The target is a CARD domain-containing protein from the fish Myripristis murdjan, and its sequence here may be a single domain. The site lies across several helices and a loop at the C-terminal end, mixing nonpolar patches with charged side chains.

Target sequence: MPADERLRAVRTEFIERVSGPVLSSLLLQLRALNVINSREEETVKDVTPRPDKATKLIDMVINKGQEASSHMITILCELDEFLSAHLGLRDRR

The binder is an antibody Fv, with this starting sequence: VH: QVQLKESGPGLVAPSQSLSITCTVSGFSLMLDHISWIRQPPGKGLEWLGVIKLFGQKLYNSAFLSRLSISKDNSKSQVFLKMNSLQTDDTAIYYCVRTNVLEPEVWGAGTTVTVSS VL: DVLMTQTPLSLPVSLGDQASISCRSSQSLLDEFGDNLLEWYLQKPGQSPQLLIYKASDRASGVPDRFSGSGSGTDFTLKINRVEAEDLGLYYCFQDNHLPFTFGGGTKLEIK

Residues are numbered sequentially along each chain, not by an antibody convention. All structures and binding effects here are computed predictions, not laboratory measurements. Each design makes one swap in the parent sequence, meaning the best so far, and is compared with it.

## Heavy-chain K52R

Could you say whether heavy-chain K52R is a favourable change for binding? No, it is predicted to be unfavourable. In CDR-H2, K52 only grazes the target's E78. Arginine keeps the positive charge, but the variant cannot be placed reliably on the target. Its broader tip may fit poorly here.

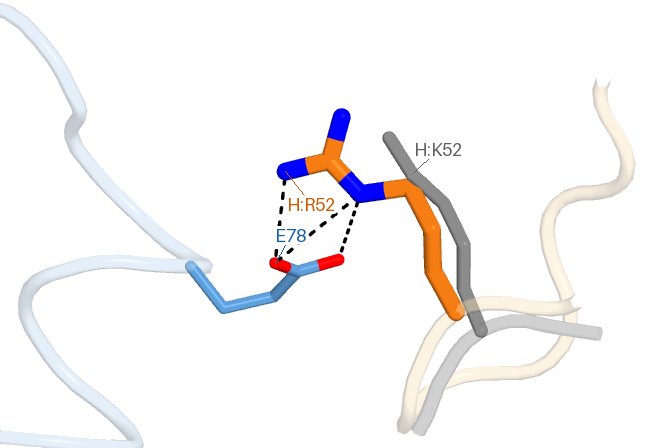
Heavy-chain K52R beside the target's E78, with the old side chain gray, the new one orange and target residues blue. These views use one predicted model apiece and draw its polar contacts as dashes; only those that persist from model to model count as bonds in the text.

## Heavy-chain F54A

Does heavy-chain F54A sacrifice binding strength? Yes, the predicted loss is large. F54, in CDR-H2, rests against the target's Q29, E78 and L79. With alanine, no dependable binding arrangement emerges, probably because a methyl group cannot cover the surface that the ring does.

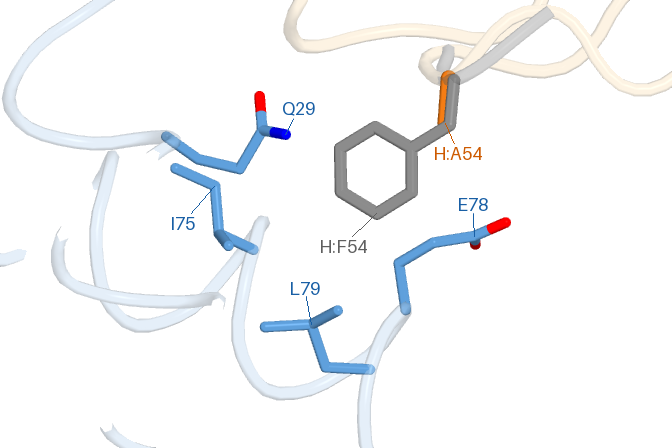
Heavy-chain F54A, laid onto the earlier design's pose, with the target's Q29, I75, E78 and L79.

## Heavy-chain F54L

Does heavy-chain F54L improve binding? No, the prediction is roughly neutral. Leucine reaches the same target residues, Q29, E78 and L79, although light-chain L37 loses touch with the target's R93. This suggests that a nonpolar side chain with enough reach can stand in for the ring. The parent sequence keeps F54.

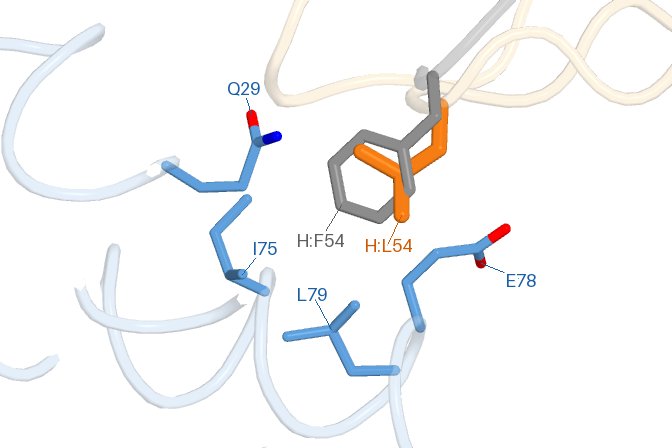
Heavy-chain F54L with the target's Q29, I75, E78 and L79.

## Heavy-chain F54V

Does the heavy-chain F54V variant bind more tightly than the parent sequence? No, it is predicted to bind far less tightly. The ring's contacts with the target's Q29, E78 and L79 give way to an uncertain placement. Valine is nonpolar but shorter than leucine, so, like alanine, it probably falls short of the patch.

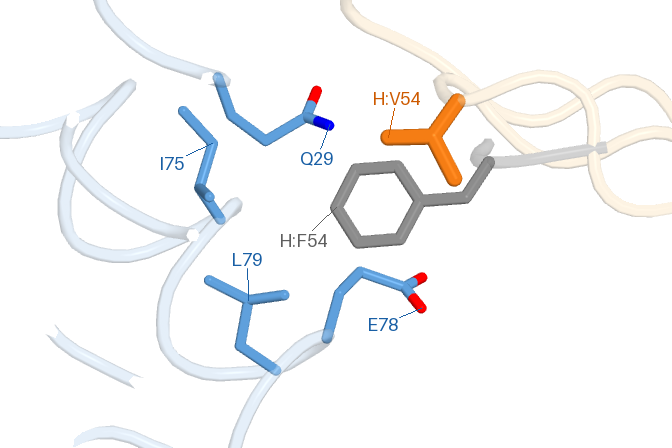
Heavy-chain F54V with the target's Q29, I75, E78 and L79.

## Light-chain S61T

Is light-chain S61T a favourable change? It is predicted to be neither favourable nor harmful. Neither serine nor threonine at this CDR-L2 position keeps in contact with the target, so the added methyl has little to act on. Heavy-chain V100 picks up the target's T74, but the swap is not kept.

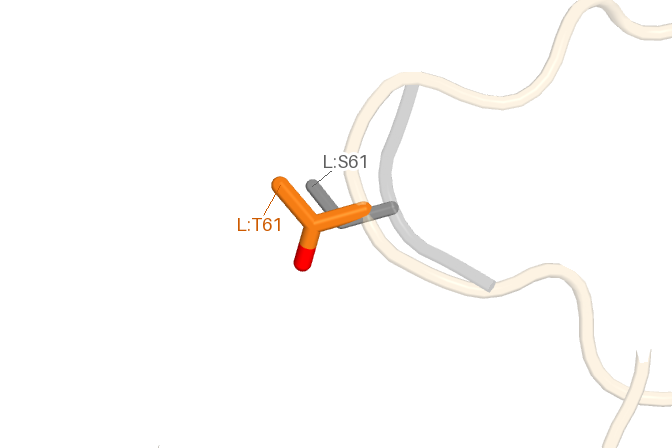
Light-chain S61T, with no target residue close enough to be drawn.

## Heavy-chain M30L

Does heavy-chain M30L give up binding strength? No, predicted strength is about preserved. In CDR-H1, methionine lies against the target's A32 and L33, while leucine holds only L33. Elsewhere, heavy-chain V100 gains the target's T74, and the target's R93 trades contact with light-chain L37 for a salt bridge to light-chain D96. These shifts may balance out, and M30 stays.

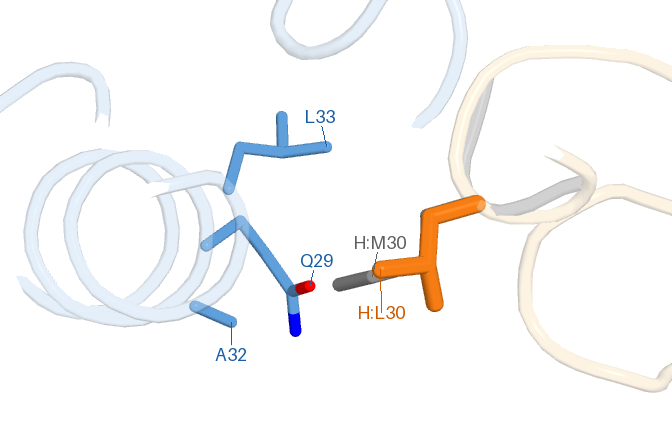
Heavy-chain M30L with the target's Q29, A32 and L33.

## Heavy-chain L53Y

Does heavy-chain L53Y improve binding? No, it makes predicted binding much worse. L53, in CDR-H2, sits against the target's E78. Tyrosine could in principle hydrogen-bond to a glutamate, yet the variant finds no convincing fit. Its long, rigid side chain may crowd the space beside heavy-chain F54.

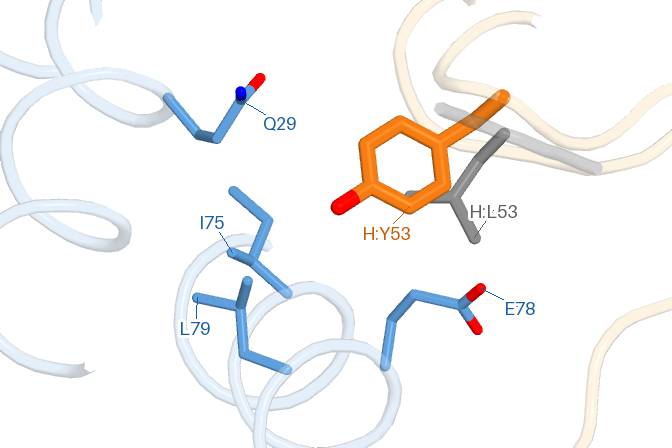
Heavy-chain L53Y, laid onto the earlier design's pose, with the target's Q29, I75, E78 and L79.

## Heavy-chain M30V

Does the heavy-chain M30V variant hold the target more tightly than the parent sequence? No, far less tightly in the prediction. Methionine touches the target's A32 and L33, whereas the valine variant has no trustworthy placement. Since leucine is tolerated, valine's shorter reach or its branching next to the backbone is the likely difficulty.

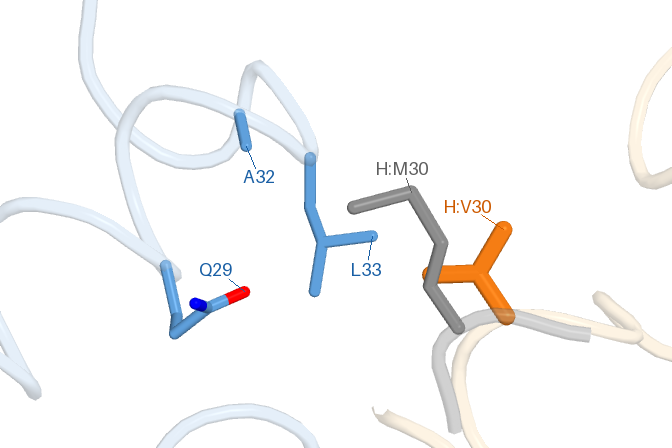
Heavy-chain M30V with the target's Q29, A32 and L33.

## Heavy-chain S28G

Would heavy-chain S28G be a favourable change? No, the computed effect is unfavourable. S28, in CDR-H1, just brushes the target's L33, and with glycine the binding arrangement becomes uncertain. So faint a contact hardly explains the result. Glycine may loosen the loop that presents heavy-chain M30 and L31.

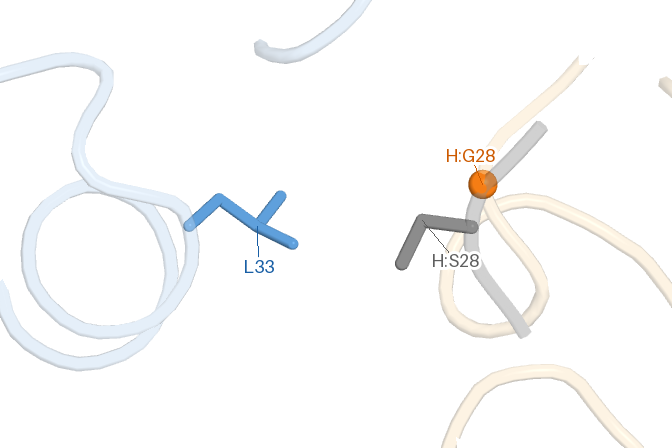
Heavy-chain S28G with the target's L33.

## Heavy-chain P103D

Does heavy-chain P103D sacrifice binding strength? No, predicted strength improves. Proline at this CDR-H3 position has no lasting target contact, while aspartate forms a salt bridge with the target's R92. Light-chain Y54 gains a hydrogen bond to that arginine, and light-chain K55 settles against it. The target's R93 loses light-chain L37 but pairs with light-chain D96.

The new negative charge plausibly anchors the target's arginine-rich tail, though removing proline may also free the binder's loop. This design becomes the parent sequence.

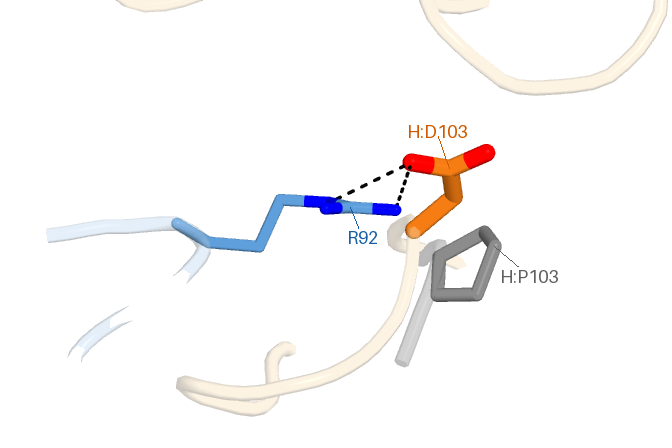
Heavy-chain P103D with the target's R92.

## Heavy-chain L101I

Does heavy-chain L101I improve binding? No, predicted binding is worse. In CDR-H3, leucine touches the target's I73 and D91. Isoleucine keeps I73 but exchanges D91 for T74, and heavy-chain V100 loses the target's R90. The side chains are the same size, so the earlier branch probably draws the loop away from the target's tail.

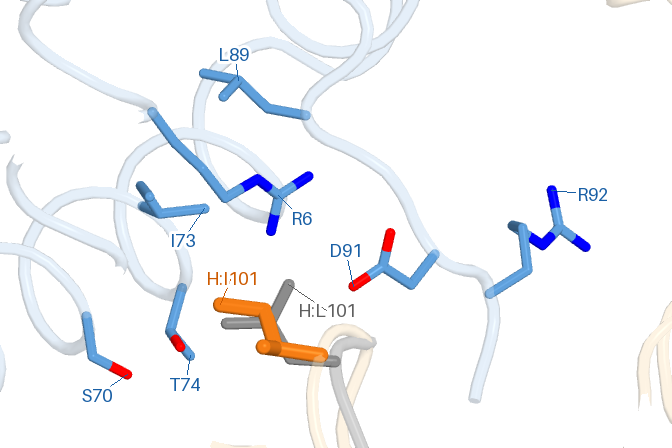
Heavy-chain L101I with the target's R6, S70, I73, T74, L89, D91 and R92.

## Heavy-chain K52S

Does the heavy-chain K52S variant bind more tightly than the parent sequence? No, it is expected to bind far less tightly. Lysine makes only glancing contact with the target's E78, yet serine leaves the complex without a reliable arrangement. Serine loses both length and charge. Since arginine also fares poorly, the position seems to need lysine's slender shape, perhaps along with its charge.

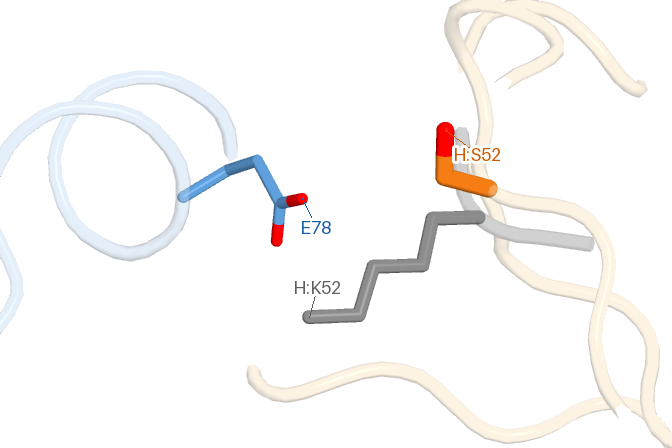
Heavy-chain K52S, laid onto the earlier design's pose, with the target's E78.

## Light-chain Y54W

Could you say whether light-chain Y54W favours binding? No, it is predicted to be strongly unfavourable. This framework tyrosine lies against the target's R92 and hydrogen-bonds to it. Tryptophan does neither, touching the target's D91 instead.

The target's R90 gains a salt bridge with light-chain D31 and contact with light-chain F33, but heavy-chain F54, V100 and L101 lose the target's I75, R90 and D91, respectively. The larger ring appears to displace the tail, and the new salt bridge does not compensate.

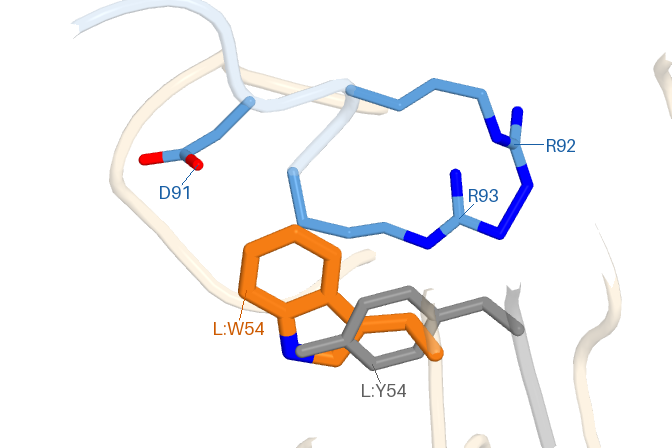
Light-chain Y54W with the target's D91, R92 and R93.

## Light-chain Y54S

Does light-chain Y54S cost binding strength? Yes, strength is predicted to fall. Tyrosine offers the target's R92 a ring and a hydrogen bond, while serine makes no sustained target contact. Its hydroxyl presumably sits too close to the backbone to reach. The penalty is smaller than with tryptophan, perhaps because a gap disturbs the tail less than extra bulk does.

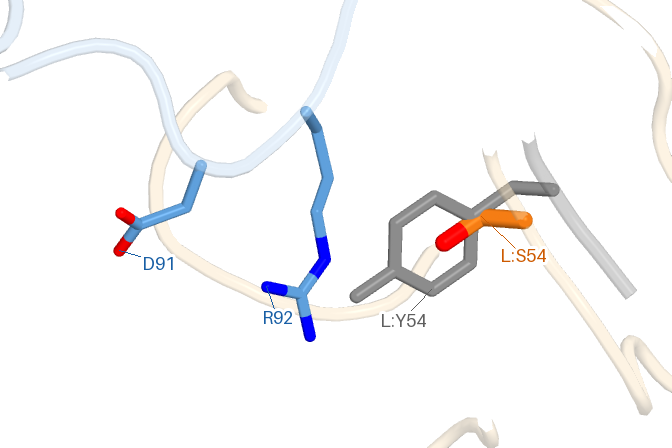
Light-chain Y54S with the target's D91 and R92.

## Light-chain E32K

Does light-chain E32K improve binding? Yes, according to the prediction. In CDR-L1, E32 puts a negative charge near the target's E81. Lysine forms a salt bridge with E81 and also leans against the target's F82. Heavy-chain K52 gains a salt bridge with the target's E78, while heavy-chain L101 loses the target's D91. Turning repulsion into attraction is the likely benefit. The parent sequence now carries this swap alongside heavy-chain P103D.

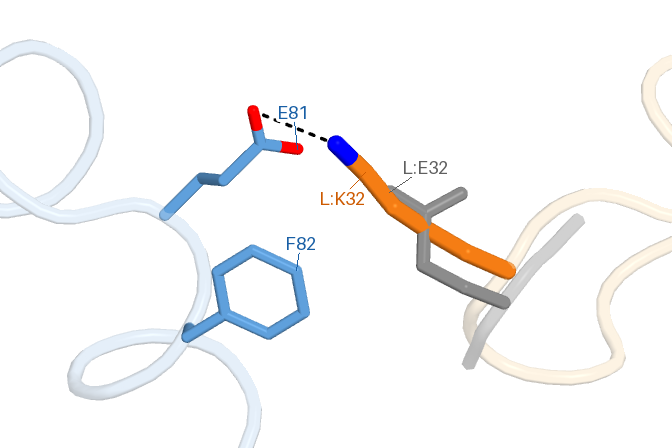
Light-chain E32K with the target's E81 and F82.

## Heavy-chain V100L

Does the heavy-chain V100L variant bind more tightly than the parent sequence? No, modelled binding is far weaker. In CDR-H3, valine nestles against the target's T74, C77 and R90, and its backbone hydrogen-bonds to the backbone of the target's D91 and R92. Leucine keeps C77 and the R92 bond and reaches R93, but loses the rest.

Heavy-chain L101 shifts from the target's S70 to T74, heavy-chain L31 loses the target's I75, and the salt bridge from heavy-chain K52 to the target's E78 breaks. One extra carbon seems too much for this snug space.

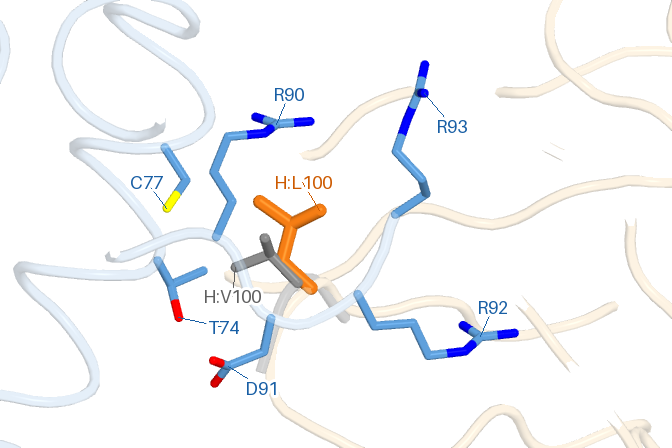
Heavy-chain V100L with the target's T74, C77, R90, D91, R92 and R93.

## Heavy-chain D32N

Is heavy-chain D32N a favourable change? Yes, it is predicted to be favourable. Neither residue at this CDR-H1 position touches the target steadily, so direct contacts do not explain the gain. Elsewhere, light-chain K55 gains a hydrogen bond to the backbone of the target's R90. Removing a negative charge may ease the approach to the target's acidic residues. The swap is kept.

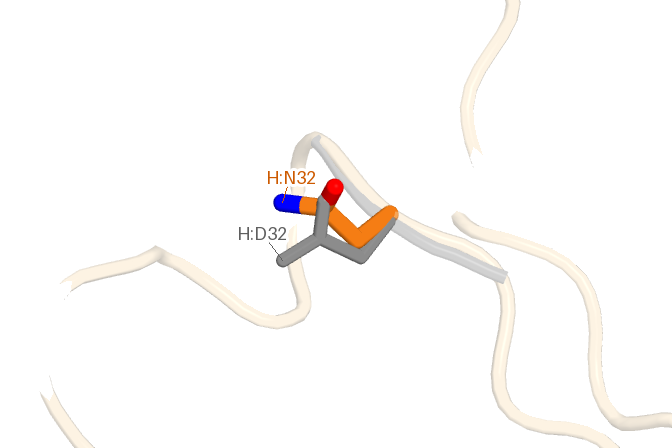
Heavy-chain D32N, with no target residue close enough to be drawn.

## The resulting design

The best design combines heavy-chain P103D, light-chain E32K and heavy-chain D32N. It is predicted to bind far better than the starting design, with a confidently modelled interface.

Its sequence is: VH: QVQLKESGPGLVAPSQSLSITCTVSGFSLMLNHISWIRQPPGKGLEWLGVIKLFGQKLYNSAFLSRLSISKDNSKSQVFLKMNSLQTDDTAIYYCVRTNVLEDEVWGAGTTVTVSS VL: DVLMTQTPLSLPVSLGDQASISCRSSQSLLDKFGDNLLEWYLQKPGQSPQLLIYKASDRASGVPDRFSGSGSGTDFTLKINRVEAEDLGLYYCFQDNHLPFTFGGGTKLEIK

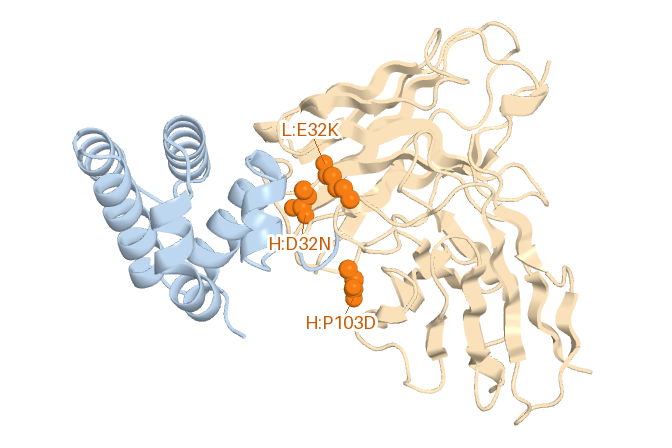
The whole final complex, with the target pale blue, the binder pale orange and side chains that differ from the start as orange spheres.

## What this target wants

On the target's helices, the predictions favour nonpolar side chains with enough reach. Heavy-chain M30 and L31 cover the area around the target's L33, while heavy-chain L53 and F54 surround its E78. Leucine can serve at heavy-chain 30 or 54. Heavy-chain V100 and L101 fit between the helical surface and the tail, where compact valine and leucine's branching appear to matter. Light-chain F33 covers the target's E81, F82 and A85.

Around these contacts, the predictions favour complementary charges: light-chain K32 for the target's E81, heavy-chain D103 for its R92 and light-chain D96 for its R93. Light-chain Y54 and K55 help hold the tail with hydrogen bonds. Heavy-chain 52 does best as lysine, and heavy-chain 32 prefers neutral asparagine to aspartate.

The predictions argue against short side chains at heavy-chain 30 and 54, extra bulk at heavy-chain 53 and 100, isoleucine at heavy-chain 101 and glycine at heavy-chain 28. They also discourage replacing light-chain Y54 with tryptophan or serine, or leaving an acid facing the target's E81.